# Reading the Tryptophan Face of a Paenibacillus DUF4375 Domain

Look first for a tryptophan. It sits on a helix of the target, next to a second tryptophan and one turn away from a pair of tyrosines, and together they form a broad aromatic surface that a small helical protein can cover. The target is a DUF4375 domain-containing protein from Paenibacillus, and the binder is a 78-residue minibinder. Every structure and every change in binding described here is a model's computed prediction; none has been measured.

Target sequence: MDHESLASACFKPLIAAYKEIESCGGDFSAQLYPKLTKGQQALFVFRTHYLHAVQTPSDYYWWTAYYLAQPLRWTALLKSVQFFGDSDAAQLLIRTEQALRQRNHPRSLSSFDVSLQDLDHDSKLQDEMNAHYDSYLELSKQTLALIARHIRSHRDQFVQLNP

Starting binder sequence: SVEEILQKLYDYLMENTDDPEVRRVIAVAFQYFFDKPSSSGDDDDEEPVIKGVLRFFYFFLPPKERRKALKFLKKLLQ

Here is the predicted structure of the unmutated complex.
Amino acid sequence: MDHESLASACFKPLIAAYKEIESCGGDFSAQLYPKLTKGQQALFVFRTHYLHAVQTPSDYYWWTAYYLAQPLRWTALLKSVQFFGDSDAAQLLIRTEQALRQRNHPRSLSSFDVSLQDLDHDSKLQDEMNAHYDSYLELSKQTLALIARHIRSHRDQFVQLNP
Amino acid sequence: SVEEILQKLYDYLMENTDDPEVRRVIAVAFQYFFDKPSSSGDDDDEEPVIKGVLRFFYFFLPPKERRKALKFLKKLLQ
Repeated sequence: MDHESLASACFKPLIAAYKEIESCGGDFSAQLYPKLTKGQQALFVFRTHYLHAVQTPSDYYWWTAYYLAQPLRWTALLKSVQFFGDSDAAQLLIRTEQALRQRNHPRSLSSFDVSLQDLDHDSKLQDEMNAHYDSYLELSKQTLALIARHIRSHRDQFVQLNP
Repeated sequence: SVEEILQKLYDYLMENTDDPEVRRVIAVAFQYFFDKPSSSGDDDDEEPVIKGVLRFFYFFLPPKERRKALKFLKKLLQ
């Protein structure tokens, strides 16, 4: 099974459990997430961002800015790639954070004014985010490989979602 | 149409959400969905946008608003 398929196979039971808790009126973040292994938590956090950010350079820009505006989400994202030992992915995210902070991008949702069209109106920002996105496409392959290595070494931790 | 569904969802959520922070989350997310260009001229536009909206509901709305949004969307799609 290739790296993306293995990560998806381990992610799907987490989503199924999430939907089950939701259908019963529960709270995933209070009821299930704390009971997940560290590896399951890291996989969940990584894929929730990755599935959106990987689509286009504007999506990488927008979704990374959206996480940056939510300090707990941003911290969790950084910790997720660090958990899998991916220092290169962590450094890329930090470089994107630095670029956005230099442009005074919001640190809260109350002031959030980031748009997909921002790159169309700022050629310098567009060049930076295109470069970061190209690195992200390459490094996310490495992140998926590290995730796959972790899963294969810790299979018991990724099959414990039944009841 | 997808645009009509998005507008109805936005209006419903904003009318039924009092928390200013959650209202901001809804406004930010729906501006994102409104800003995504439609592909030219076929049914593919509906599925990707609805899938993205469902992902947003599951991952980024607080539980109370998520449940309301899913229930209302279900009614809209009947």

The distinctive residue is the target's Trp63, with Trp62, Tyr66 and Tyr67 around it. In the starting design, the binder's helix 2 and helix 3 share this surface. Tyr32 hydrogen-bonds to Trp63 and to the target's Asp59, while Phe60 packs against Trp63, Tyr66, Tyr67 and Arg73. Beside it, the binder's Phe59 packs among the target's Ile15, Tyr18, Phe44 and Thr48. Two target loops flank the site: one at Gly25 to Asp27, near the binder's helix 4, and one from Leu109 to Leu116, near helix 2.

Each candidate below is built on the parent, meaning the best design so far, and is compared with it.

## Helix 4 beside the Asp27 loop

The first candidate carries a single substitution, P63S, in the binder's helix 4. Its predicted effect is positive, and it becomes the parent. Pro63 packs against the target's Asp27, whereas Ser63 forms a hydrogen bond with it. A plausible reason for the gain is polarity: a serine hydroxyl can hydrogen-bond to an acidic side chain, and proline's ring cannot.

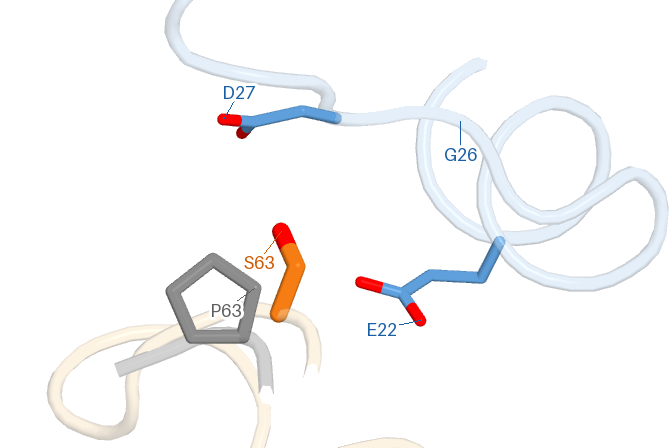
P63S beside the target's Glu22, Gly26 and Asp27, with the old side chain in gray, the new one in orange and the target's residues in blue. Dashes in these pictures mark polar contacts in a single prediction; the discussion ignores those that don't recur across predictions.

The next candidate, R66A, changes another helix 4 residue. Predicted affinity stays about the same, so the parent is kept. Arg66 hydrogen-bonds to the target's Tyr18, forms a salt bridge with Glu22 and packs on both; Ala66 makes no lasting contact. Nearby residues rearrange. Ser63 trades its bond to Asp27 for one to the backbone of Gly26, and Arg67 hydrogen-bonds to the backbone of Glu22 but no longer packs on Gly25. The backbone of Phe59 also loses its hydrogen bond to the target's Arg73. The new polar contacts may partly make up for the missing arginine.

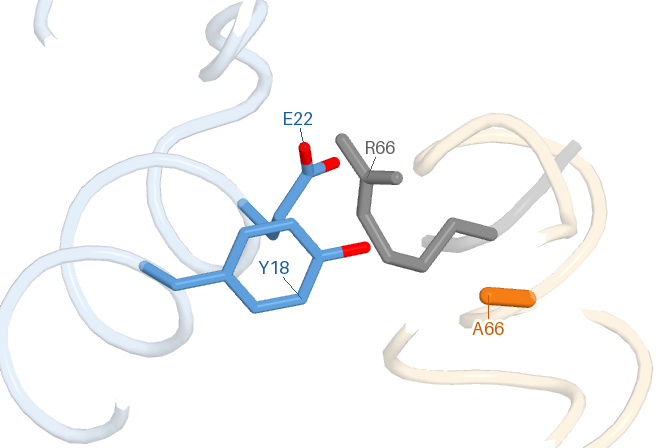
R66A, with the target's Tyr18 and Glu22.

## The aromatic face and the loops on either side

One candidate combines three substitutions: V28L and D35Q in helix 2, and F60Y in helix 3. It is predicted to weaken binding by a large margin, and the parent stands. In the parent, Val28 packs on the target's Trp62, Tyr66 and Phe112. Asp35 packs on Gln117 and hydrogen-bonds to it through its own backbone, and Phe60 covers Trp63, Tyr66, Tyr67 and Arg73. For the variant, the model does not settle on a trustworthy arrangement of the two proteins, so there are no new contacts to read. Tyrosine does add a polar hydroxyl to a ring surrounded by other aromatic side chains, which may contribute, but the three changes cannot be separated.

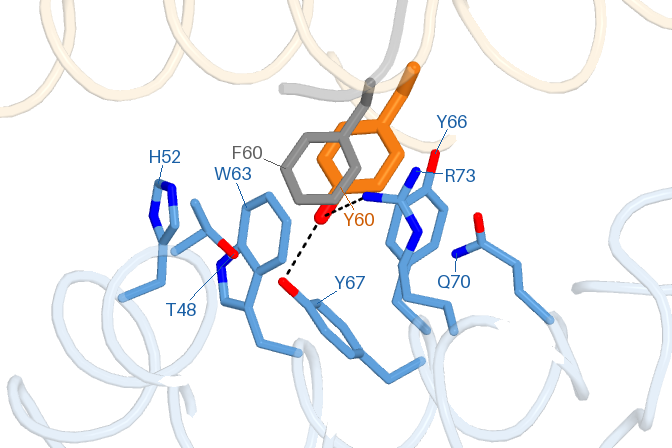
F60Y among the target's Thr48, His52, Trp63, Tyr66, Tyr67, Gln70 and Arg73.

R24F in helix 2 and R67Y in helix 4 are tried together. Predicted affinity decreases sharply, and the parent is unchanged. Arg24 reaches the Leu109 loop, where its side chain hydrogen-bonds to the backbones of Leu109 and Phe112 and packs on Leu109. At the other end of the site, Arg67 forms a salt bridge with the target's Glu22, packs on Gly25 and hydrogen-bonds to the backbone of Gly26. Once again the modelled complex is too uncertain to show what replaces these contacts. One likely cost is charge, since an uncharged tyrosine cannot keep the salt bridge with Glu22, though the pair leaves open how much each change matters.

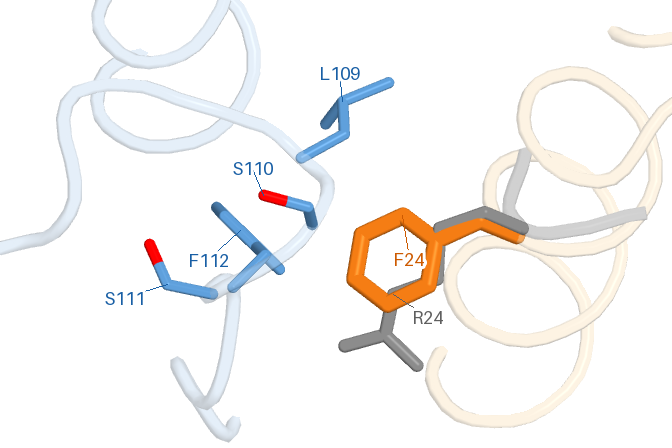
R24F laid onto the earlier design's pose, near the target's Leu109, Ser110, Ser111 and Phe112.

The following candidate joins D35E in helix 2, Y58R in helix 3 and R66Q in helix 4. The predicted effect is neutral, and the parent stays. Glu35 leaves Gln117 for the neighbouring loop residues: its side chain hydrogen-bonds to Ser115 and to the backbone of Leu116, and packs on both. Arg58 keeps the old residue's packing on Tyr18 and Lys19 and its backbone hydrogen bond to Tyr18, but it places a positive charge near the positive Lys19. Gln66 retains the hydrogen bond to Tyr18 and gives up the salt bridge with Glu22. Elsewhere, Phe56 now packs on Trp63, Ser63 moves its hydrogen bond from Asp27 to the backbone of Gly26, and Arg67 loses its own bond to that backbone. Gains and losses may simply offset each other.

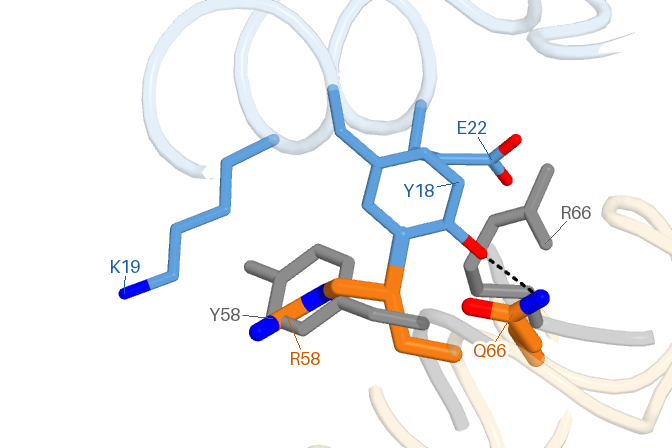
Y58R and R66Q near the target's Tyr18, Lys19 and Glu22.

Next come R24D in helix 2 and L70I in helix 4. Together they are predicted to strengthen binding, and this design becomes the parent. The contacts do not readily explain why. Asp24 loses both of arginine's hydrogen bonds to the loop backbone and is left packing on Leu109 and Ser110, while residue 70 has no lasting contact with the target before or after. Val28 does add packing on Leu109, and Phe59 adds packing on His52 as its backbone gives up the hydrogen bond to Arg73. Neither substitution can be credited alone.

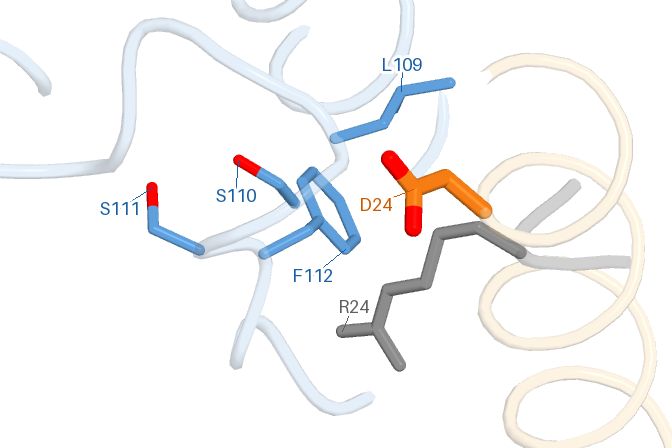
R24D near the target's Leu109, Ser110, Ser111 and Phe112.

R67T then tests helix 4 with a single change. The predicted effect is negative, and the parent remains. Arg67 has its salt bridge with Glu22, its packing on Gly25 and its hydrogen bond to the backbone of Gly26; Thr67 only grazes Glu22. The inference is direct: threonine is short and uncharged, so it cannot replace the salt bridge.

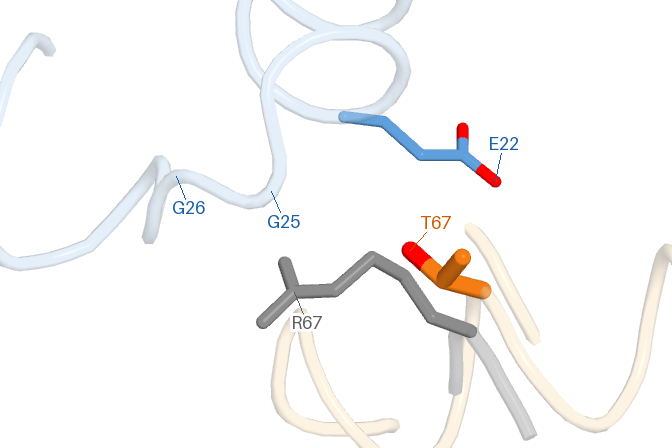
R67T near the target's Glu22, Gly25 and Gly26.

## Helix 2 between the tryptophans and Leu109

D24W and V28I both fall in helix 2. Predicted affinity decreases greatly, and the parent is retained. Asp24 packs on the target's Leu109 and Ser110, and Val28 fits among Trp62, Tyr66, Leu109 and Phe112. With the substitutions, no dependable placement of the binder emerges. Both new side chains are larger than the ones they replace, so crowding is a possible cause, but the pair does not show which one matters more.

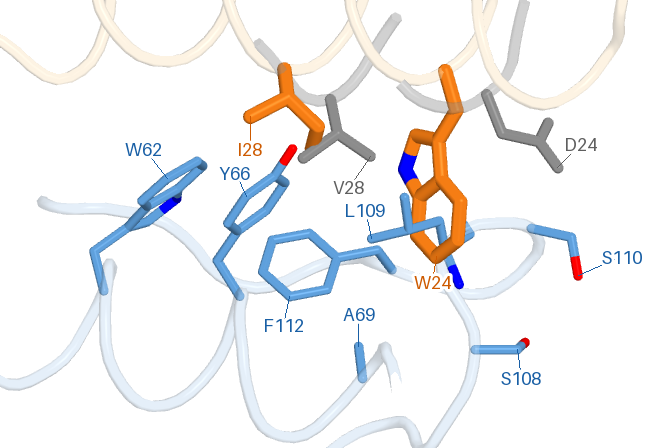
D24W and V28I laid onto the earlier design's pose, near the target's Trp62, Tyr66, Ala69, Ser108, Leu109, Ser110 and Phe112.

Another pair puts D24G in helix 2 and F60M in helix 3. This candidate is predicted to weaken binding strongly, so it is not carried forward. In this parent, Phe60 packs on Thr48, His52, Trp63, Tyr66, Tyr67 and Arg73, a wide stretch of the aromatic face, while Asp24 lies against Leu109 and Ser110. The variant's pose is unreliable, and its contacts cannot be followed. Methionine is greasy but has no aromatic ring, which may suit these neighbours less well; the glycine could also be involved.

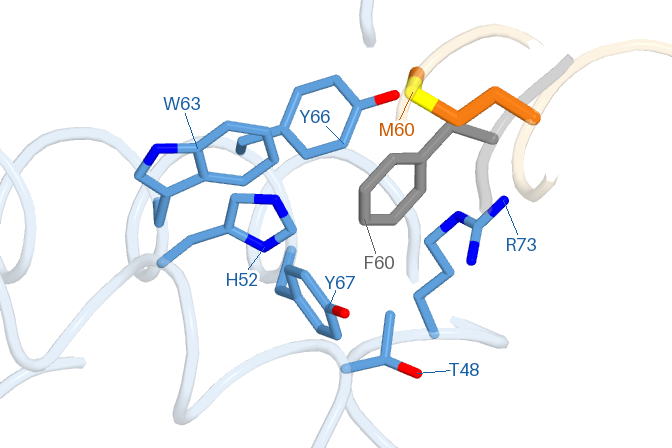
F60M laid onto the earlier design's pose, among the target's Thr48, His52, Trp63, Tyr66, Tyr67 and Arg73.

V28W places a tryptophan alone at the centre of helix 2's contact surface. The predicted effect is strongly negative, and the parent does not change. Valine packs on Trp62, Tyr66, Leu109 and Phe112, but the tryptophan variant yields no modelled complex that can be trusted. Here the loss does belong to a single substitution. Size is the likely reason, because tryptophan is far bulkier than valine and those four target residues already surround the position.

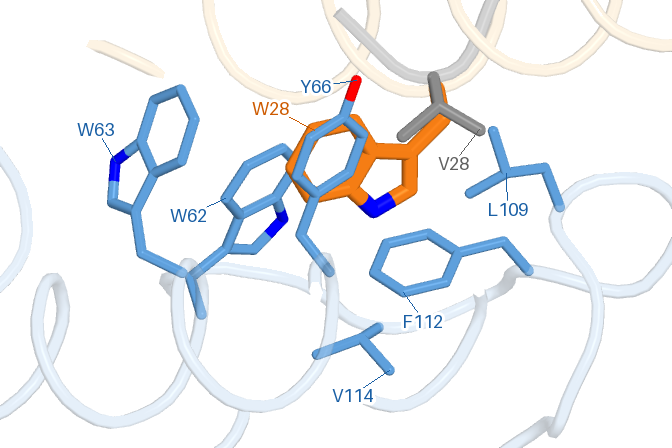
V28W laid onto the earlier design's pose, near the target's Trp62, Trp63, Tyr66, Leu109, Phe112 and Val114.

## Helix 3, from Tyr18 to the Phe44 pocket

D35E and Y58R return, this time with A69G in helix 4. Predicted affinity increases, and the candidate becomes the parent. Glu35 exchanges Gln117 for a side-chain hydrogen bond to Ser115, another to the backbone of Leu116, and packing on Ser115. Arg58 packs on Ile15 and Tyr18 and keeps its backbone hydrogen bond to Tyr18, although its charge still lies near Lys19. Residue 69 has no lasting contact in either form, and Phe59 stops packing on His52. Glutamate's longer acidic side chain may help by reaching the loop, but the three changes arrive together and their shares are unknown.

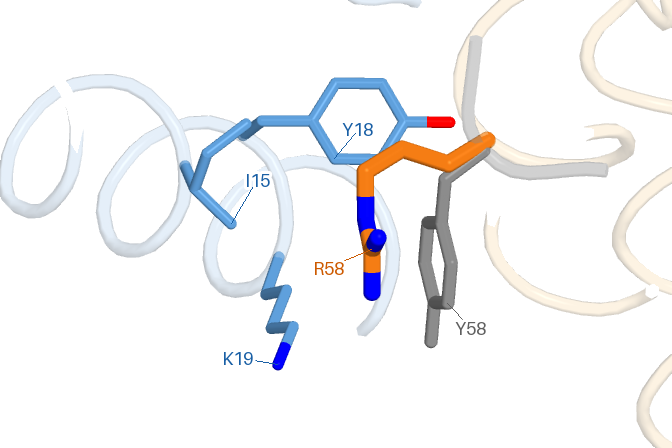
Y58R near the target's Ile15, Tyr18 and Lys19.

A triple candidate follows: V25A in helix 2, D43K in a loop and F59V in helix 3. It is predicted to weaken binding by a wide margin, and the parent stays. Phe59 fills a pocket formed by the target's Phe11, Ile15, Phe44 and Thr48. Val59 keeps only the packing on Thr48, though its backbone gains a hydrogen bond to Arg73. Val25 packs on Leu109, while Ala25 makes only glancing contact with it and with Tyr66. Residue 43 touches nothing in either form. Phe56 also comes away from Trp63 and Tyr66, Phe60 from Thr48, and Arg66 gains a salt bridge with Asp27. Valine is probably too small to fill the space left by phenylalanine, but the drop belongs to the whole set.

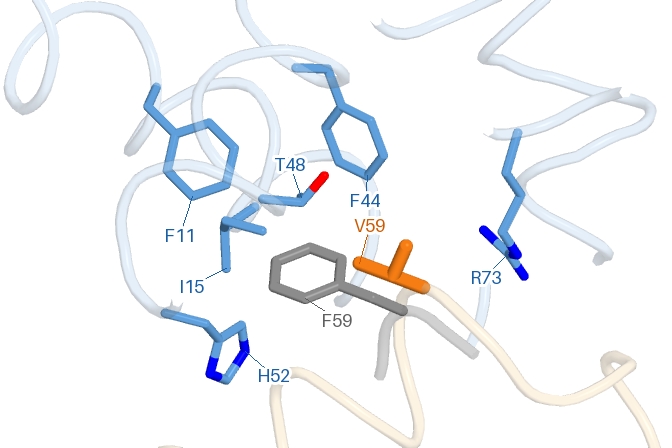
F59V near the target's Phe11, Ile15, Phe44, Thr48, His52 and Arg73.

V28A in helix 2 is paired with D45E in a loop. The predicted effect is negative, and the parent is kept. Ala28 still packs on Tyr66 and Phe112 but loses Trp62, while residue 45 has no lasting contact before or after. The backbones of Val25 and Phe59 gain hydrogen bonds to Tyr66 and Arg73, respectively. Against that, Phe56 leaves Trp63 and Tyr66, and Arg67 leaves Gly25. The smaller alanine probably covers less of the greasy surface.

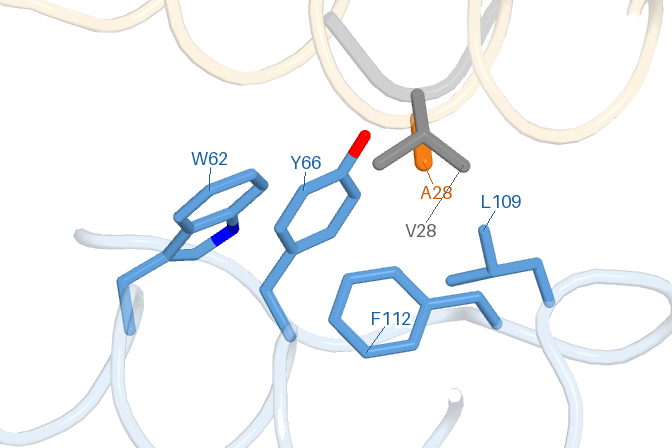
V28A near the target's Trp62, Tyr66, Leu109 and Phe112.

R58M and F60L both change helix 3. Predicted affinity falls steeply, and the parent holds. Arg58 packs on Ile15 and Tyr18 with its charge near Lys19, and Phe60 spans the surface from Thr48 to Arg73. The model reaches no firm arrangement for the variant. Methionine would remove the like charge near Lys19, yet that brings no predicted benefit in this pairing. Leucine's lack of an aromatic ring is one possible reason.

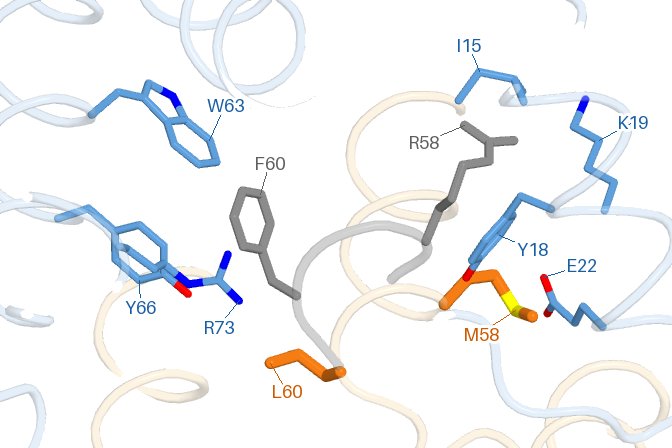
R58M and F60L laid onto the earlier design's pose, near the target's Ile15, Tyr18, Lys19, Glu22, Trp63, Tyr66 and Arg73.

M14L in helix 1 accompanies a second use of F59V. Binding is predicted to weaken markedly, and the parent is unchanged. Residue 14 has no lasting contact with the target in either form. Val59 again holds on to Thr48 while losing Phe11, Ile15 and Phe44, and Phe60 also loses Thr48. An underfilled pocket fits this result too, though M14L could affect the binder in ways the contacts do not show.

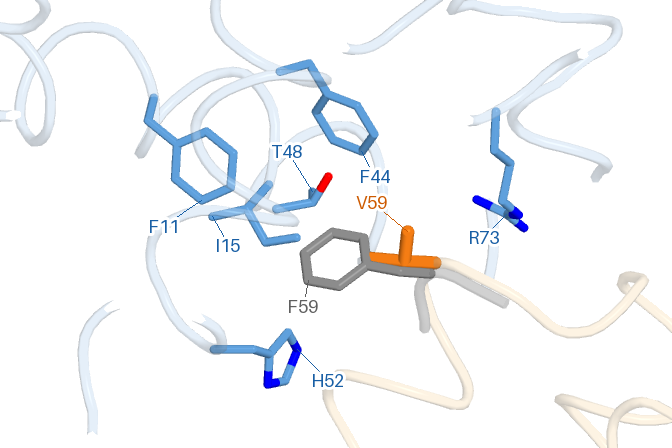
F59V near the target's Phe11, Ile15, Phe44, Thr48, His52 and Arg73, in the candidate that also carries M14L.

V25A in helix 2, K36R in the loop after it and F60L in helix 3 form another triple. The predicted effect is strongly negative, leaving the parent in place. Leu60 keeps Trp63, Tyr67 and Arg73 and adds a backbone hydrogen bond to Arg73, but loses Thr48, His52 and Tyr66. Ala25 swaps its packing on Leu109 for a backbone hydrogen bond to Tyr66. Arg36 preserves lysine's hydrogen bond to Gln55 and salt bridge with Asp59 but no longer packs on Leu116. Glu35 loses its packing on Ser115, and Phe56 leaves both Trp63 and Tyr66. Reduced greasy contact is the likeliest common thread, with no single change isolated.

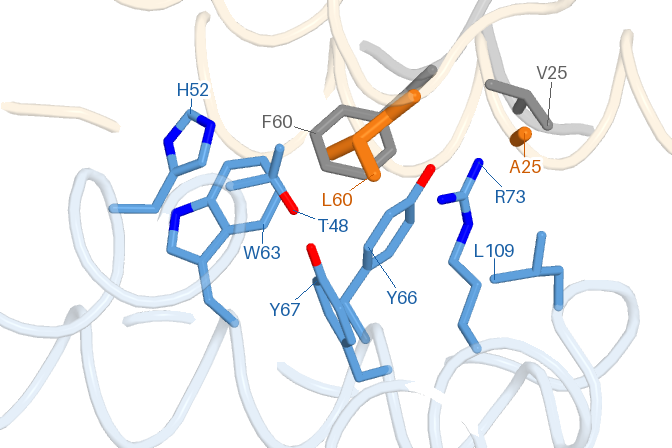
V25A and F60L near the target's Thr48, His52, Trp63, Tyr66, Tyr67, Arg73 and Leu109.

V25A and F59V appear together again, now with G52F in helix 3. Predicted affinity decreases by a large amount, so the parent remains. Phe52 gains packing on the target's His52, where glycine had no contact. Val59 retains Thr48 and gains a backbone hydrogen bond to Arg73, but loses the rest of its pocket, and Ala25 barely meets Leu109 and Tyr66. The added aromatic contact evidently does not offset whatever the set as a whole loses.

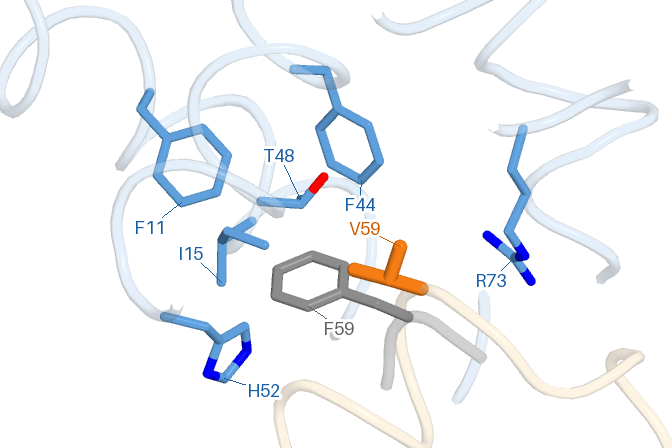
F59V near the target's Phe11, Ile15, Phe44, Thr48, His52 and Arg73, in the candidate that also carries V25A and G52F.

V53A changes one helix 3 residue. It is predicted to weaken binding, and the parent is kept. Neither valine nor alanine has a lasting contact with the target, and no other contact changes, so the interface offers no explanation. Valine's extra bulk may help the binder hold its own shape, but that is only an inference.

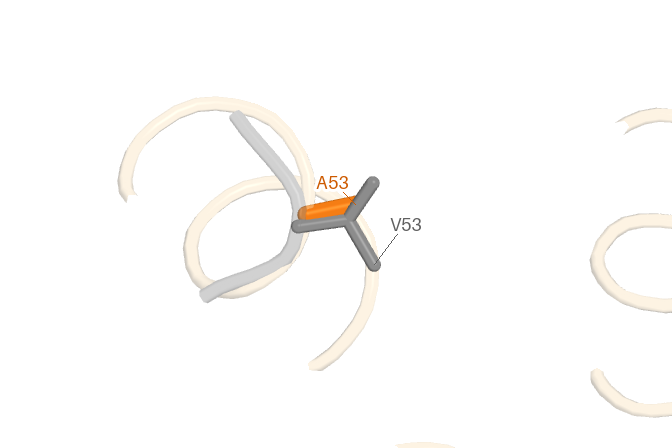
V53A in helix 3, with no target residue close enough to be drawn.

The best design is therefore the one that brought in D35E, Y58R and A69G on top of P63S, R24D and L70I. Its predicted affinity is far higher than that of the starting design, and its modelled interface is confident. Ser63, however, is no longer among its lasting contacts.

Best binder sequence: SVEEILQKLYDYLMENTDDPEVRDVIAVAFQYFFEKPSSSGDDDDEEPVIKGVLRFFRFFLPSKERRKGIKFLKKLLQ

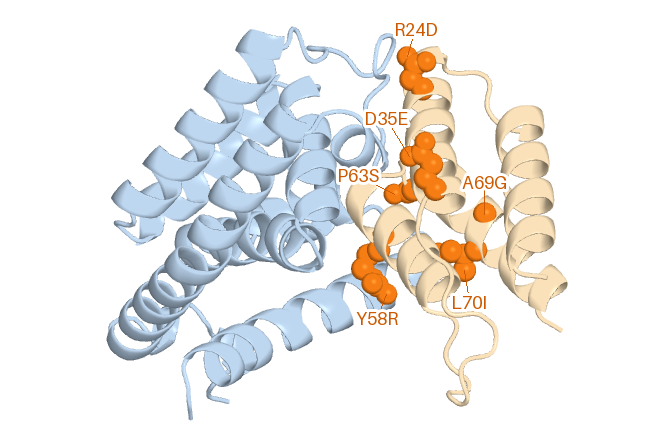
The whole complex, with the target in pale blue, the binder in pale orange and the side chains that differ from the starting design as orange spheres.

## What this target wants from a binder

The predictions favor large aromatic side chains in the middle of helix 3. Phe59 suits the pocket of Phe11, Ile15, Phe44 and Thr48, and every candidate with valine there falls far behind. Phe60 suits the surface around Trp63, Tyr66 and Tyr67, and tyrosine, methionine and leucine all appear in strongly weakened candidates. These substitutions always came with others, so the pattern is suggestive rather than proven.

In helix 2, position 28 favors a valine-sized greasy residue. Tryptophan alone is predicted to be very damaging; leucine and isoleucine appear in poor combinations, and alanine in a milder loss. At position 24, aspartate is part of an improved pair, while phenylalanine, tryptophan and glycine each sit in a strongly weakened one. Glutamate at 35 can hydrogen-bond to the Ser115 loop, but its own contribution was never isolated. Tyr32, which bonds to Asp59 and Trp63, was never varied, so keeping it is a sensible default, not a tested rule.

On helix 4, the predictions favor a long, positively charged residue at position 67, facing Glu22 and the glycine loop. Position 66 is more forgiving, since alanine there is predicted to cost almost nothing despite the lost salt bridge. Serine is preferred to proline at 63.

Avoid shrinking the side chains that fill the aromatic face, avoid crowding position 28, and do not judge a substitution by its visible contacts alone. R24D with L70I improves the prediction while losing hydrogen bonds, and V53A weakens it without touching the target.